# Single-residue edits to a nanobody designed against enamine/imine deaminase

Target, enamine/imine deaminase from the Terrabacteria group: MTIIKTLKAPKAIGPYSQGILVKDTLYVSGQLPVELETGVKIDDVYAATLKSLAYILEIVKAAGMVKENICKCTVYLKDLGDFATMNKAYSHFFGDHKPARAAFEVSKLPKDVVVEIDCIAVK

Starting binder, a nanobody (VHH): QLQLVESGGGLVQAGGSLRLSCTASGSTFLMGWFRQGPGKEREFVAVIRVSDGSTYYVDSVKGRFTISRDNAKNTLYLQMNSLKSEDTAVYYCAAIASSDDAVFRYWGKGTRVTVSS

Structure prediction before any mutation:
Amino acid sequence: MTIIKTLKAPKAIGPYSQGILVKDTLYVSGQLPVELETGVKIDDVYAATLKSLAYILEIVKAAGMVKENICKCTVYLKDLGDFATMNKAYSHFFGDHKPARAAFEVSKLPKDVVVEIDCIAVK
Amino acid sequence: QLQLVESGGGLVQAGGSLRLSCTASGSTFLMGWFRQGPGKEREFVAVIRVSDGSTYYVDSVKGRFTISRDNAKNTLYLQMNSLKSEDTAVYYCAAIASSDDAVFRYWGKGTRVTVSS
Repeated sequence: MTIIKTLKAPKAIGPYSQGILVKDTLYVSGQLPVELETGVKIDDVYAATLKSLAYILEIVKAAGMVKENICKCTVYLKDLGDFATMNKAYSHFFGDHKPARAAFEVSKLPKDVVVEIDCIAVK
Repeated sequence: QLQLVESGGGLVQAGGSLRLSCTASGSTFLMGWFRQGPGKEREFVAVIRVSDGSTYYVDSVKGRFTISRDNAKNTLYLQMNSLKSEDTAVYYCAAIASSDDAVFRYWGKGTRVTVSS
């Protein structure tokens, strides 16, 4: 298996990798919507969702894959009342590509962010 | 290389209207407006997906602002109605150039909007 890293997404700051590639399958760690240089969290749900997806896409690209290789996303929301706003950003990002998905509310997210997203991509 | 040039900012009385324009020099995938008020962080305002015109607005501007685009002129607009003093900010046009990206990498220099009481 291959460890996938990129400077275009937040560094792994604990006992995890940004991504792990096993043959043709990439597992991408949950991405938090924080500014890369400052670490400041993004509170607008639309912008935060796009930021998390941007980091996912950078890790996917570092593995030699494209957006259309993303086959499963899991979306963790601080507040499920934000589902429609999250879904708008998600739809804008993916366009006609429709990964399998789960989305649900959690009691707390790291850095008290409004959203976290992980994914699986397959060549 | 993608360049964005805003215009249309100015001084306007509360309750008034103003239309901002942003001309893009090349292809875009998502285009949007951000703003930075005095002493505040830059914040998202509105976005339009170029392929189908799908839009999103932050709650504070819904019903008052309309984002639109003229494909032939490659120009983004923000129609701002019922302006309030809290709408005072520098407004920035921003873009994601292609569908294989998710970051607003291209920014205009900004156009100032001042709403007086």

The site on the target was mostly helical, comprising Y46, A47, L50, A54, L57, E58, K61, K67, E68, T85, K88 and S91 to F94, together with loop residues T38, V40, D44 and G95. Residues are numbered sequentially along each chain, without an antibody numbering scheme.

All structures and outcomes were computed predictions, and none was measured. Each edit was made on the best design so far, the incumbent, and compared with it.

## Trial 1: R105S

The R105S mutant was predicted to be strongly affinity-reducing and was discarded. Binder R105 had formed a salt bridge with target E58, whereas the short, neutral serine made no lasting contact. Losing that charge pair was the likely cost.

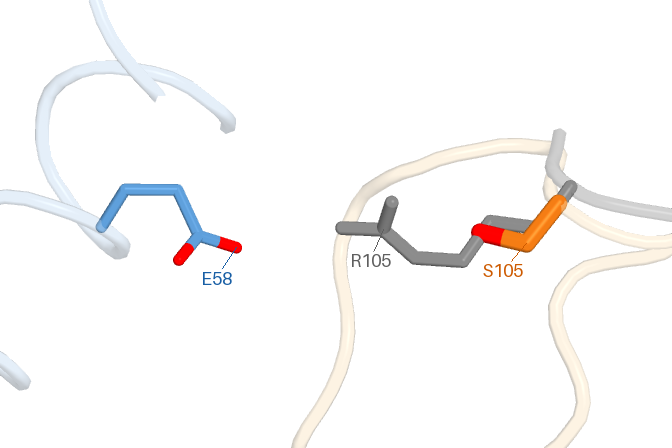
R105S beside target E58, with the old side chain in gray, the new one in orange and the target in blue. Only one of the repeated predictions is pictured each time, with dashes for its possible hydrogen bonds; the description keeps to bonds found in a majority of the models.

## Trial 2: L30Q

Under L30Q, predicted affinity fell sharply, and leucine was retained. Binder L30 had rested against target H92. The glutamine variant could not be placed reliably on the target, so the explanation is tentative: a polar amide may be a poor substitute for a hydrocarbon against the histidine ring.

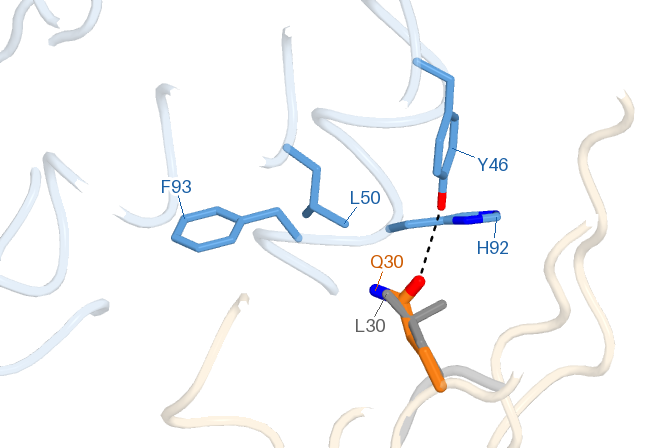
L30Q with target Y46, L50, H92 and F93.

## Trial 3: A102V

Against the incumbent, A102V was modelled as equivalent and was not adopted. Binder A102 had packed against target A54 and F93. Valine kept F93 and exchanged A54 for L50, while binder R105 lost its salt bridge to target E58. This nonpolar patch apparently had room for valine but offered no net reward.

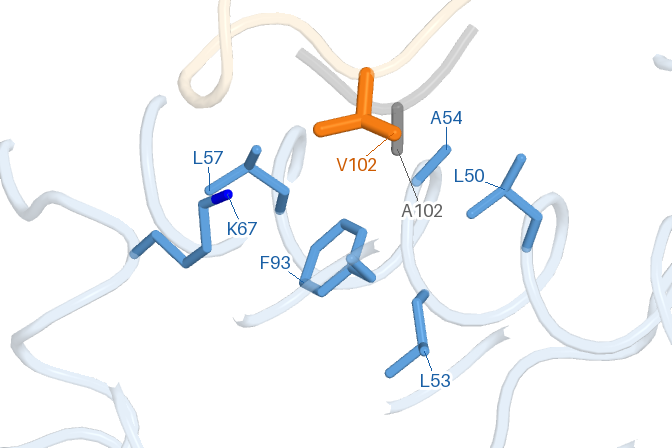
A102V with target L50, A54, L57 and F93 among its neighbours.

## Trial 4: F29Y

F29Y was classed as affinity-enhancing in the prediction and became the incumbent. Binder F29 had only grazed target K67, H92 and F93. Tyrosine, which adds a hydroxyl to the same ring, formed a hydrogen bond to the backbone of target H92, plausibly turning a loose contact into an anchor. Binder Y56 also gained packing against target D44.

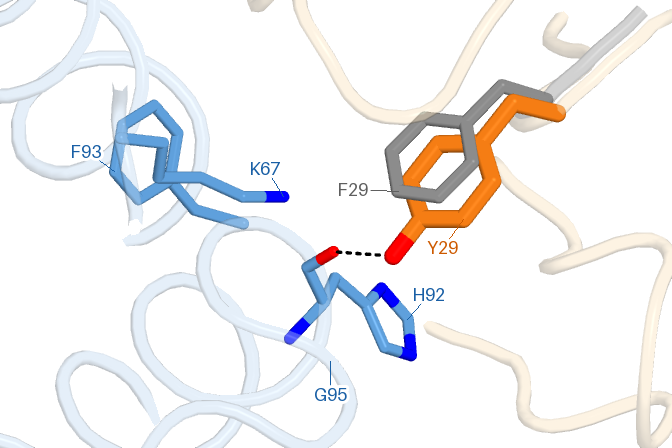
F29Y with target K67, H92, F93 and G95.

## Trial 5: F104R

Under F104R, computed affinity went down, and the edit was dropped. Binder F104 had lightly touched target L50, a poor partner for a charged group, and arginine found no stable contact. Binder Y29, L30 and F44 gained contacts, but binder Y56 lost its packing with target D44, S99 its backbone hydrogen bond to target K67, and R105 its salt bridge. The penalty may reflect this wider rearrangement.

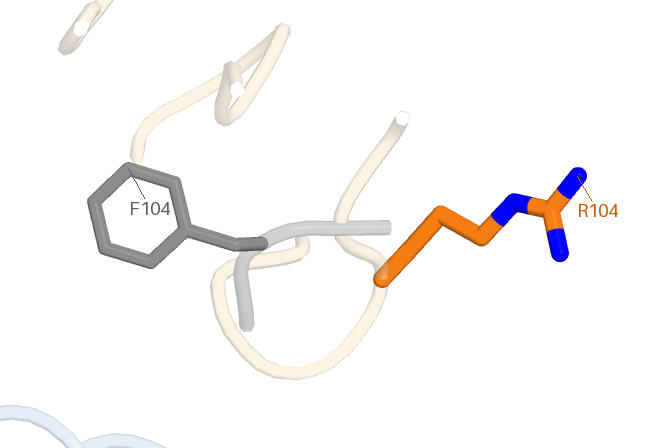
F104R, with the old binder laid onto the new pose and no target residue near enough to draw.

## Trial 6: I96Y

Relative to the incumbent, I96Y was predicted to bind about equally and was not kept. Binder I96 had brushed target L50, and tyrosine brushed both L50 and F93. Among other shifts, binder Y29 gained a hydrogen bond to the backbone of target G95, while binder S54 lost one to target K88. One close approach of like charges also replaced another, so gains and losses may have cancelled.

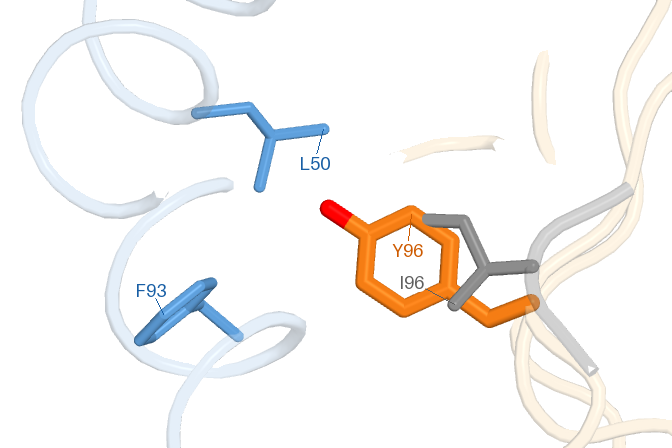
I96Y with target L50 and F93.

## Trial 7: Y29T

The Y29T mutant was computed to be affinity-reducing, so tyrosine stayed. Threonine lost the hydrogen bond to the backbone of target H92 and made no consistent contact in its place. A hydroxyl alone therefore seemed insufficient, probably because the ring was needed to carry it to the target.

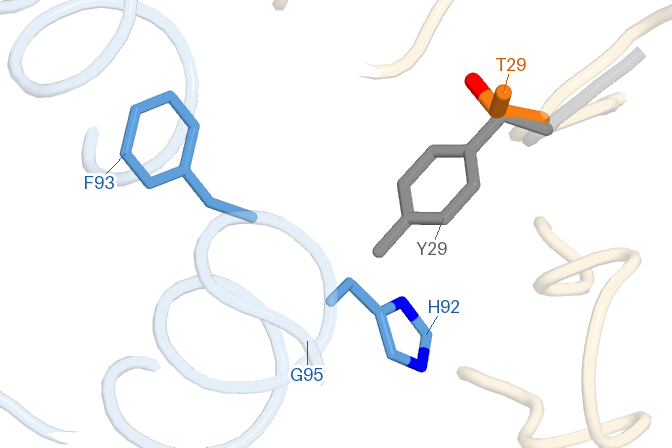
Y29T with target H92, F93 and G95.

## Trial 8: V103G

Under V103G, predicted affinity went up, and the edit joined F29Y in the incumbent. Both valine and glycine only skimmed target A54, but their neighbours changed. Binder A102 left target F93 to pack against L57 and E58, and binder F104 settled onto target L50. Binder D101 was no longer close to the like-charged target E58, although binder Y56 lost its packing with target D44. Glycine's small size and backbone freedom may have let the loop sit better against the helix.

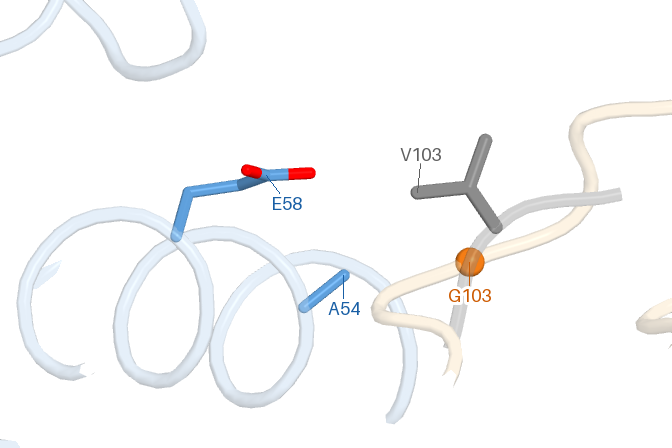
V103G with target A54 and E58.

## Trial 9: A102V

Compared with the new incumbent, A102V was modelled as weaker and was rejected. Alanine had packed against target A54, L57 and E58, whereas valine met L57, E58 and K61. Binder F104 lost its packing with target L50, suggesting that the branched side chain displaced the loop. Relief of a like-charge approach between binder R105 and target K61 evidently did not compensate.

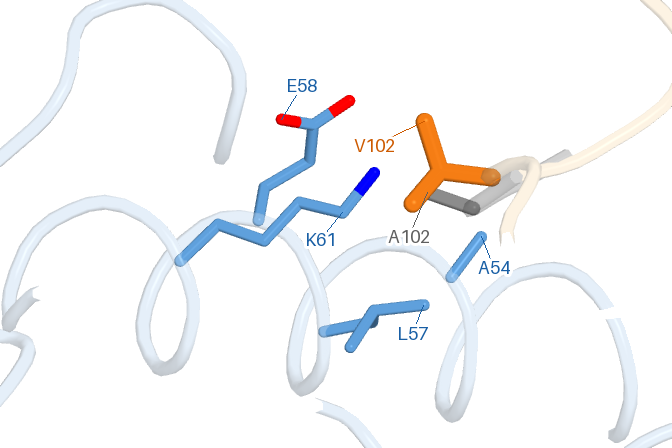
A102V with target A54, L57, E58 and K61.

## Trial 10: I96Y

The prediction classed I96Y as affinity-enhancing, making F29Y+I96Y+V103G the incumbent. Binder I96 had no persistent contact in this background, while tyrosine reached the edges of target L50 and F93. Binder Y56 regained packing with target D44, and binder R105 was no longer near target K61, though binder S54 lost its hydrogen bond to target K88. Tyrosine's own light contacts hardly explained the gain. Since the edit had been neutral in trial 6, its benefit appeared to depend on G103.

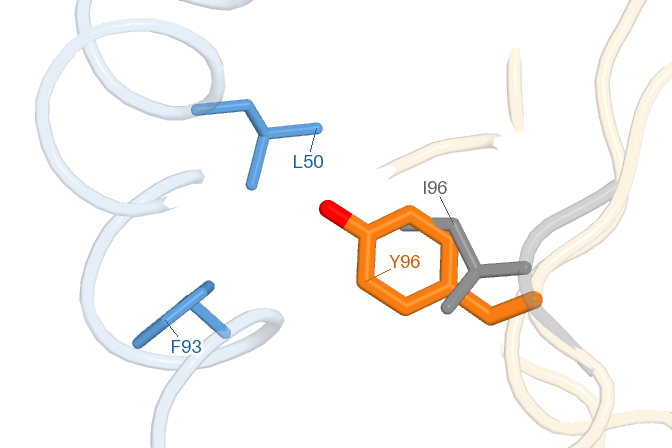
I96Y beside target L50 and F93.

## Trial 11: Y56W

Under Y56W, expected affinity dropped steeply, and tyrosine was retained. Binder Y56 had hydrogen-bonded to target D44 and packed against D44, Y46, T85 and K88. Tryptophan kept the last three but lost both interactions with D44. Contacts from binder E41, S54 and T55 were also lost, so the missing hydroxyl and the larger ring may both have contributed.

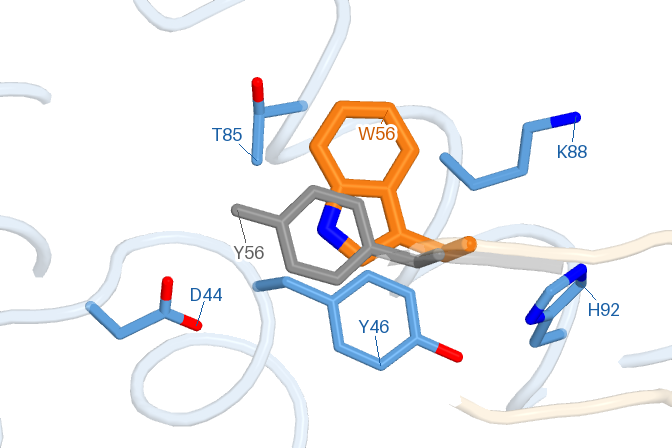
Y56W with target D44, Y46, T85, K88 and H92.

## Trial 12: A102V

Against the incumbent, A102V was predicted to be weaker and was again discarded. Valine kept all of alanine's partners, target A54, L57 and E58, and added K61. However, binder F104 once more lost its packing with target L50, which probably mattered more than the added contact.

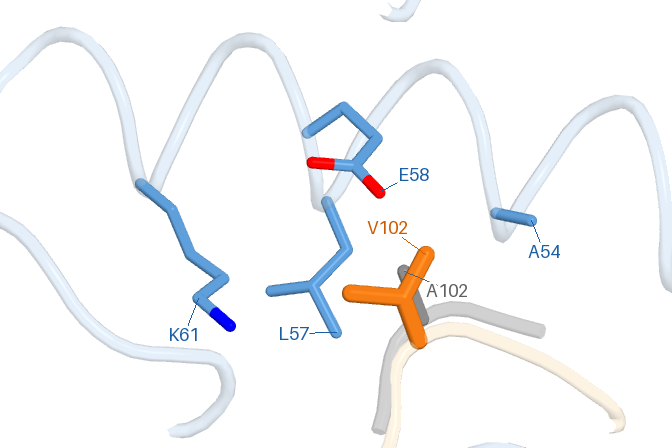
A102V beside target A54, L57, E58 and K61.

## Trial 13: T55Q

The T55Q mutant was computed to be affinity-neutral and was not adopted. Binder residue 55 hydrogen-bonded to target K88 through its backbone, which glutamine did just as threonine had. Packing between binder E41 and target V40 disappeared at no evident cost.

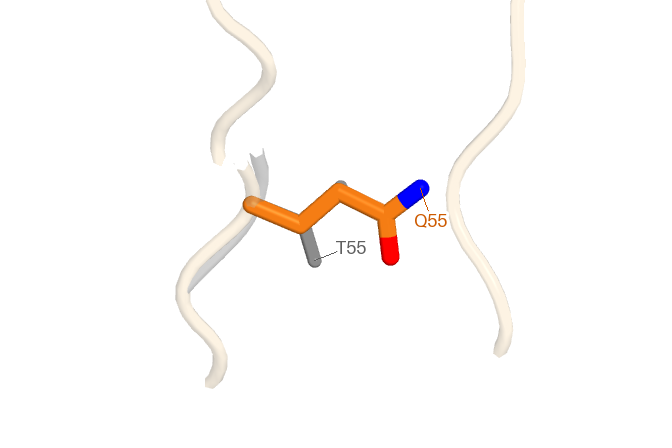
T55Q, with no target residue near enough to draw.

## Trial 14: A102S

Under A102S, modelled affinity held steady, and alanine stayed. Serine preserved the packing against target A54, L57 and E58 and added hydrogen bonds to E58 and K61. It seemed small enough to fit, but its new bonds may only have replaced those that these polar groups would otherwise make with water.

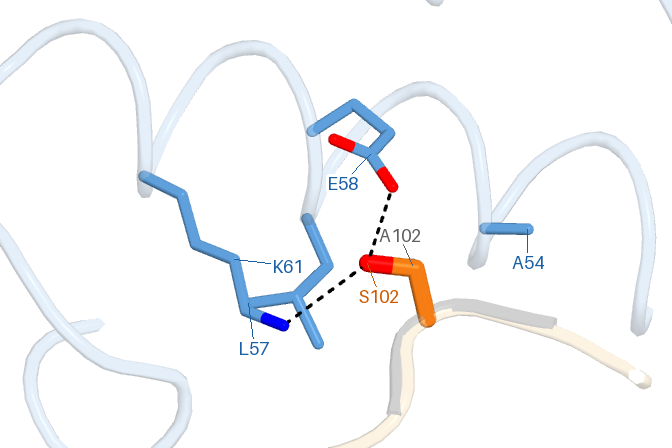
A102S with target A54, L57, E58 and K61.

## Trial 15: T55M

T55M was predicted to be equivalent to the incumbent and was not kept. The backbone hydrogen bond to target K88 persisted, and the longer, nonpolar side chain found no partner of its own.

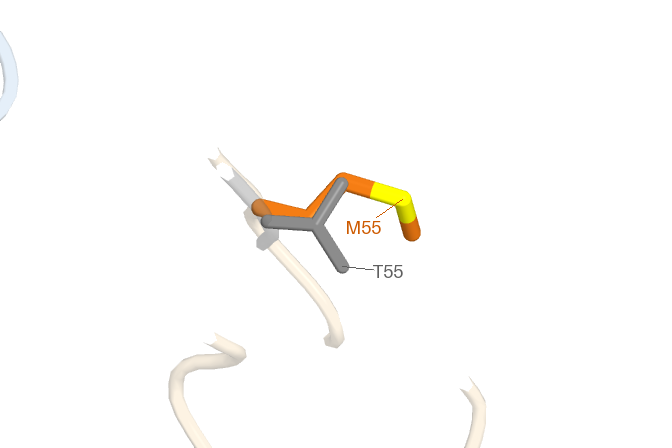
T55M, with no target residue within drawing range.

## Trial 16: T55A

T55A was classed as affinity-neutral in the prediction, leaving the incumbent in place. Alanine also kept the backbone bond to target K88, while binder E41 lost its contact with target V40. Three chemically different replacements had now suggested that this side chain contributed little.

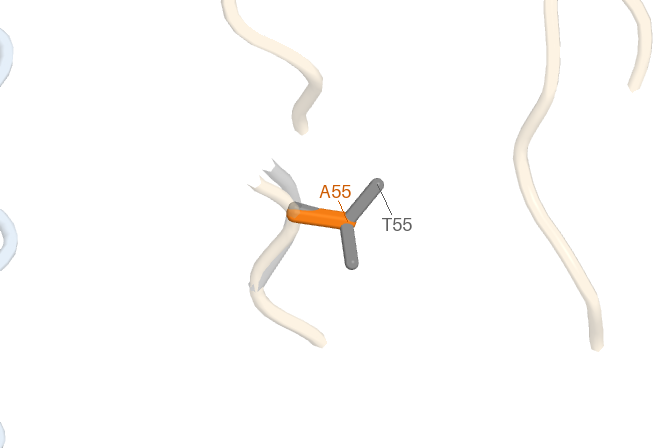
T55A, with no target residue close enough to appear.

## Trial 17: F104Y

Under F104Y, computed affinity was essentially unchanged, and phenylalanine stayed. Either ring lay against target L50, and the added hydroxyl formed no hydrogen bond with the target. The contact between binder E41 and target V40 was again lost without apparent consequence.

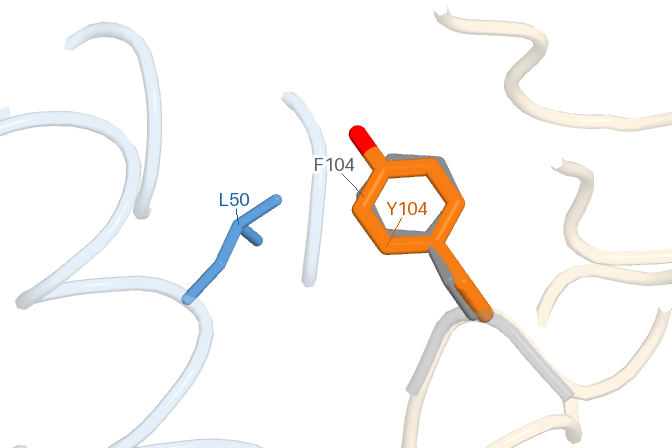
F104Y with target L50.

## Trial 18: F104I

Relative to the incumbent, F104I was modelled as far weaker and was rejected. Isoleucine, although hydrophobic, did not maintain the packing against target L50. Binder Y56 and V58 also lost packing with target D44, and a hydrogen bond from binder S54 to target K88 replaced that from binder T55. The shorter, branched side chain probably lacked the reach and flat face of a ring.

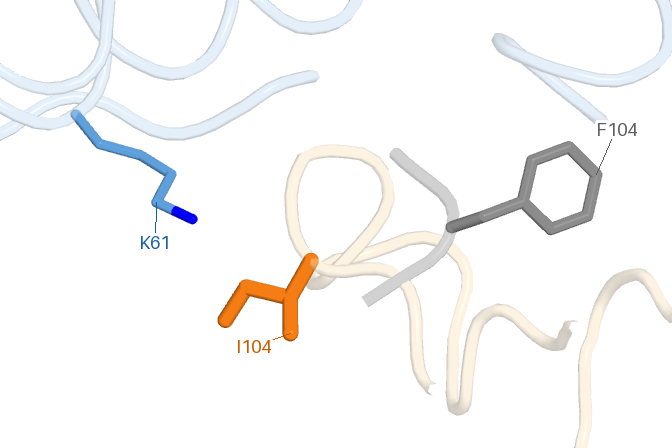
F104I with target K61, the old binder laid onto the new pose.

## The final design

The best design overall was F29Y+I96Y+V103G. It was predicted to bind far better than the starting nanobody, and its interface was modelled with confidence.

Final sequence: QLQLVESGGGLVQAGGSLRLSCTASGSTYLMGWFRQGPGKEREFVAVIRVSDGSTYYVDSVKGRFTISRDNAKNTLYLQMNSLKSEDTAVYYCAAYASSDDAGFRYWGKGTRVTVSS

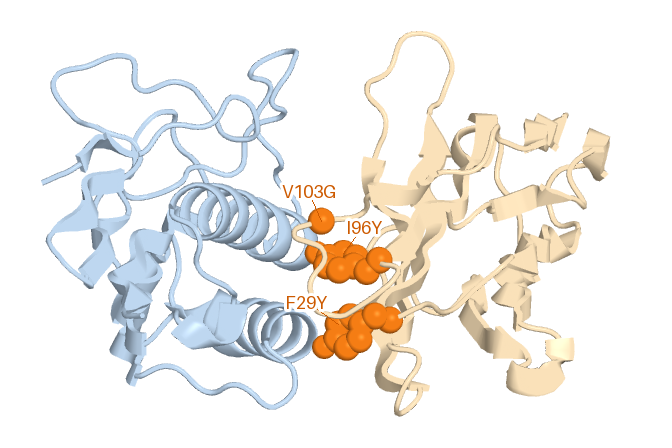
The whole final complex, with the target in pale blue, the binder in pale orange and the side chains changed by F29Y+I96Y+V103G as orange spheres.

## What the target wants from a binder

Around target H92, the predictions favored a tyrosine at binder position 29, long enough to hydrogen-bond to the backbone, and a nonpolar leucine at 30. Binder R49 and S54 also contacted this patch but were not varied. Across target D44, Y46, T85 and K88, the predictions favored tyrosine at binder position 56, which combined packing with a hydrogen bond. The unvaried binder residues F44, V47 and V58 added packing nearby.

Along the target helix from L50 to K61, the favored binder loop had a small residue at 102 (alanine or serine), glycine at 103 and an aromatic ring at 104 (phenylalanine or tyrosine). Tyrosine at 96 helped once that glycine was present. Binder position 55 acted through its backbone and tolerated every side chain tried.

The predictions disfavored threonine at binder position 29, glutamine at 30, tryptophan at 56, arginine or isoleucine at 104, and valine at 102 when next to G103. They also strongly disfavored serine in place of binder R105 in the starting design, although its salt bridge to target E58 was absent from the final interface and the position was not retested.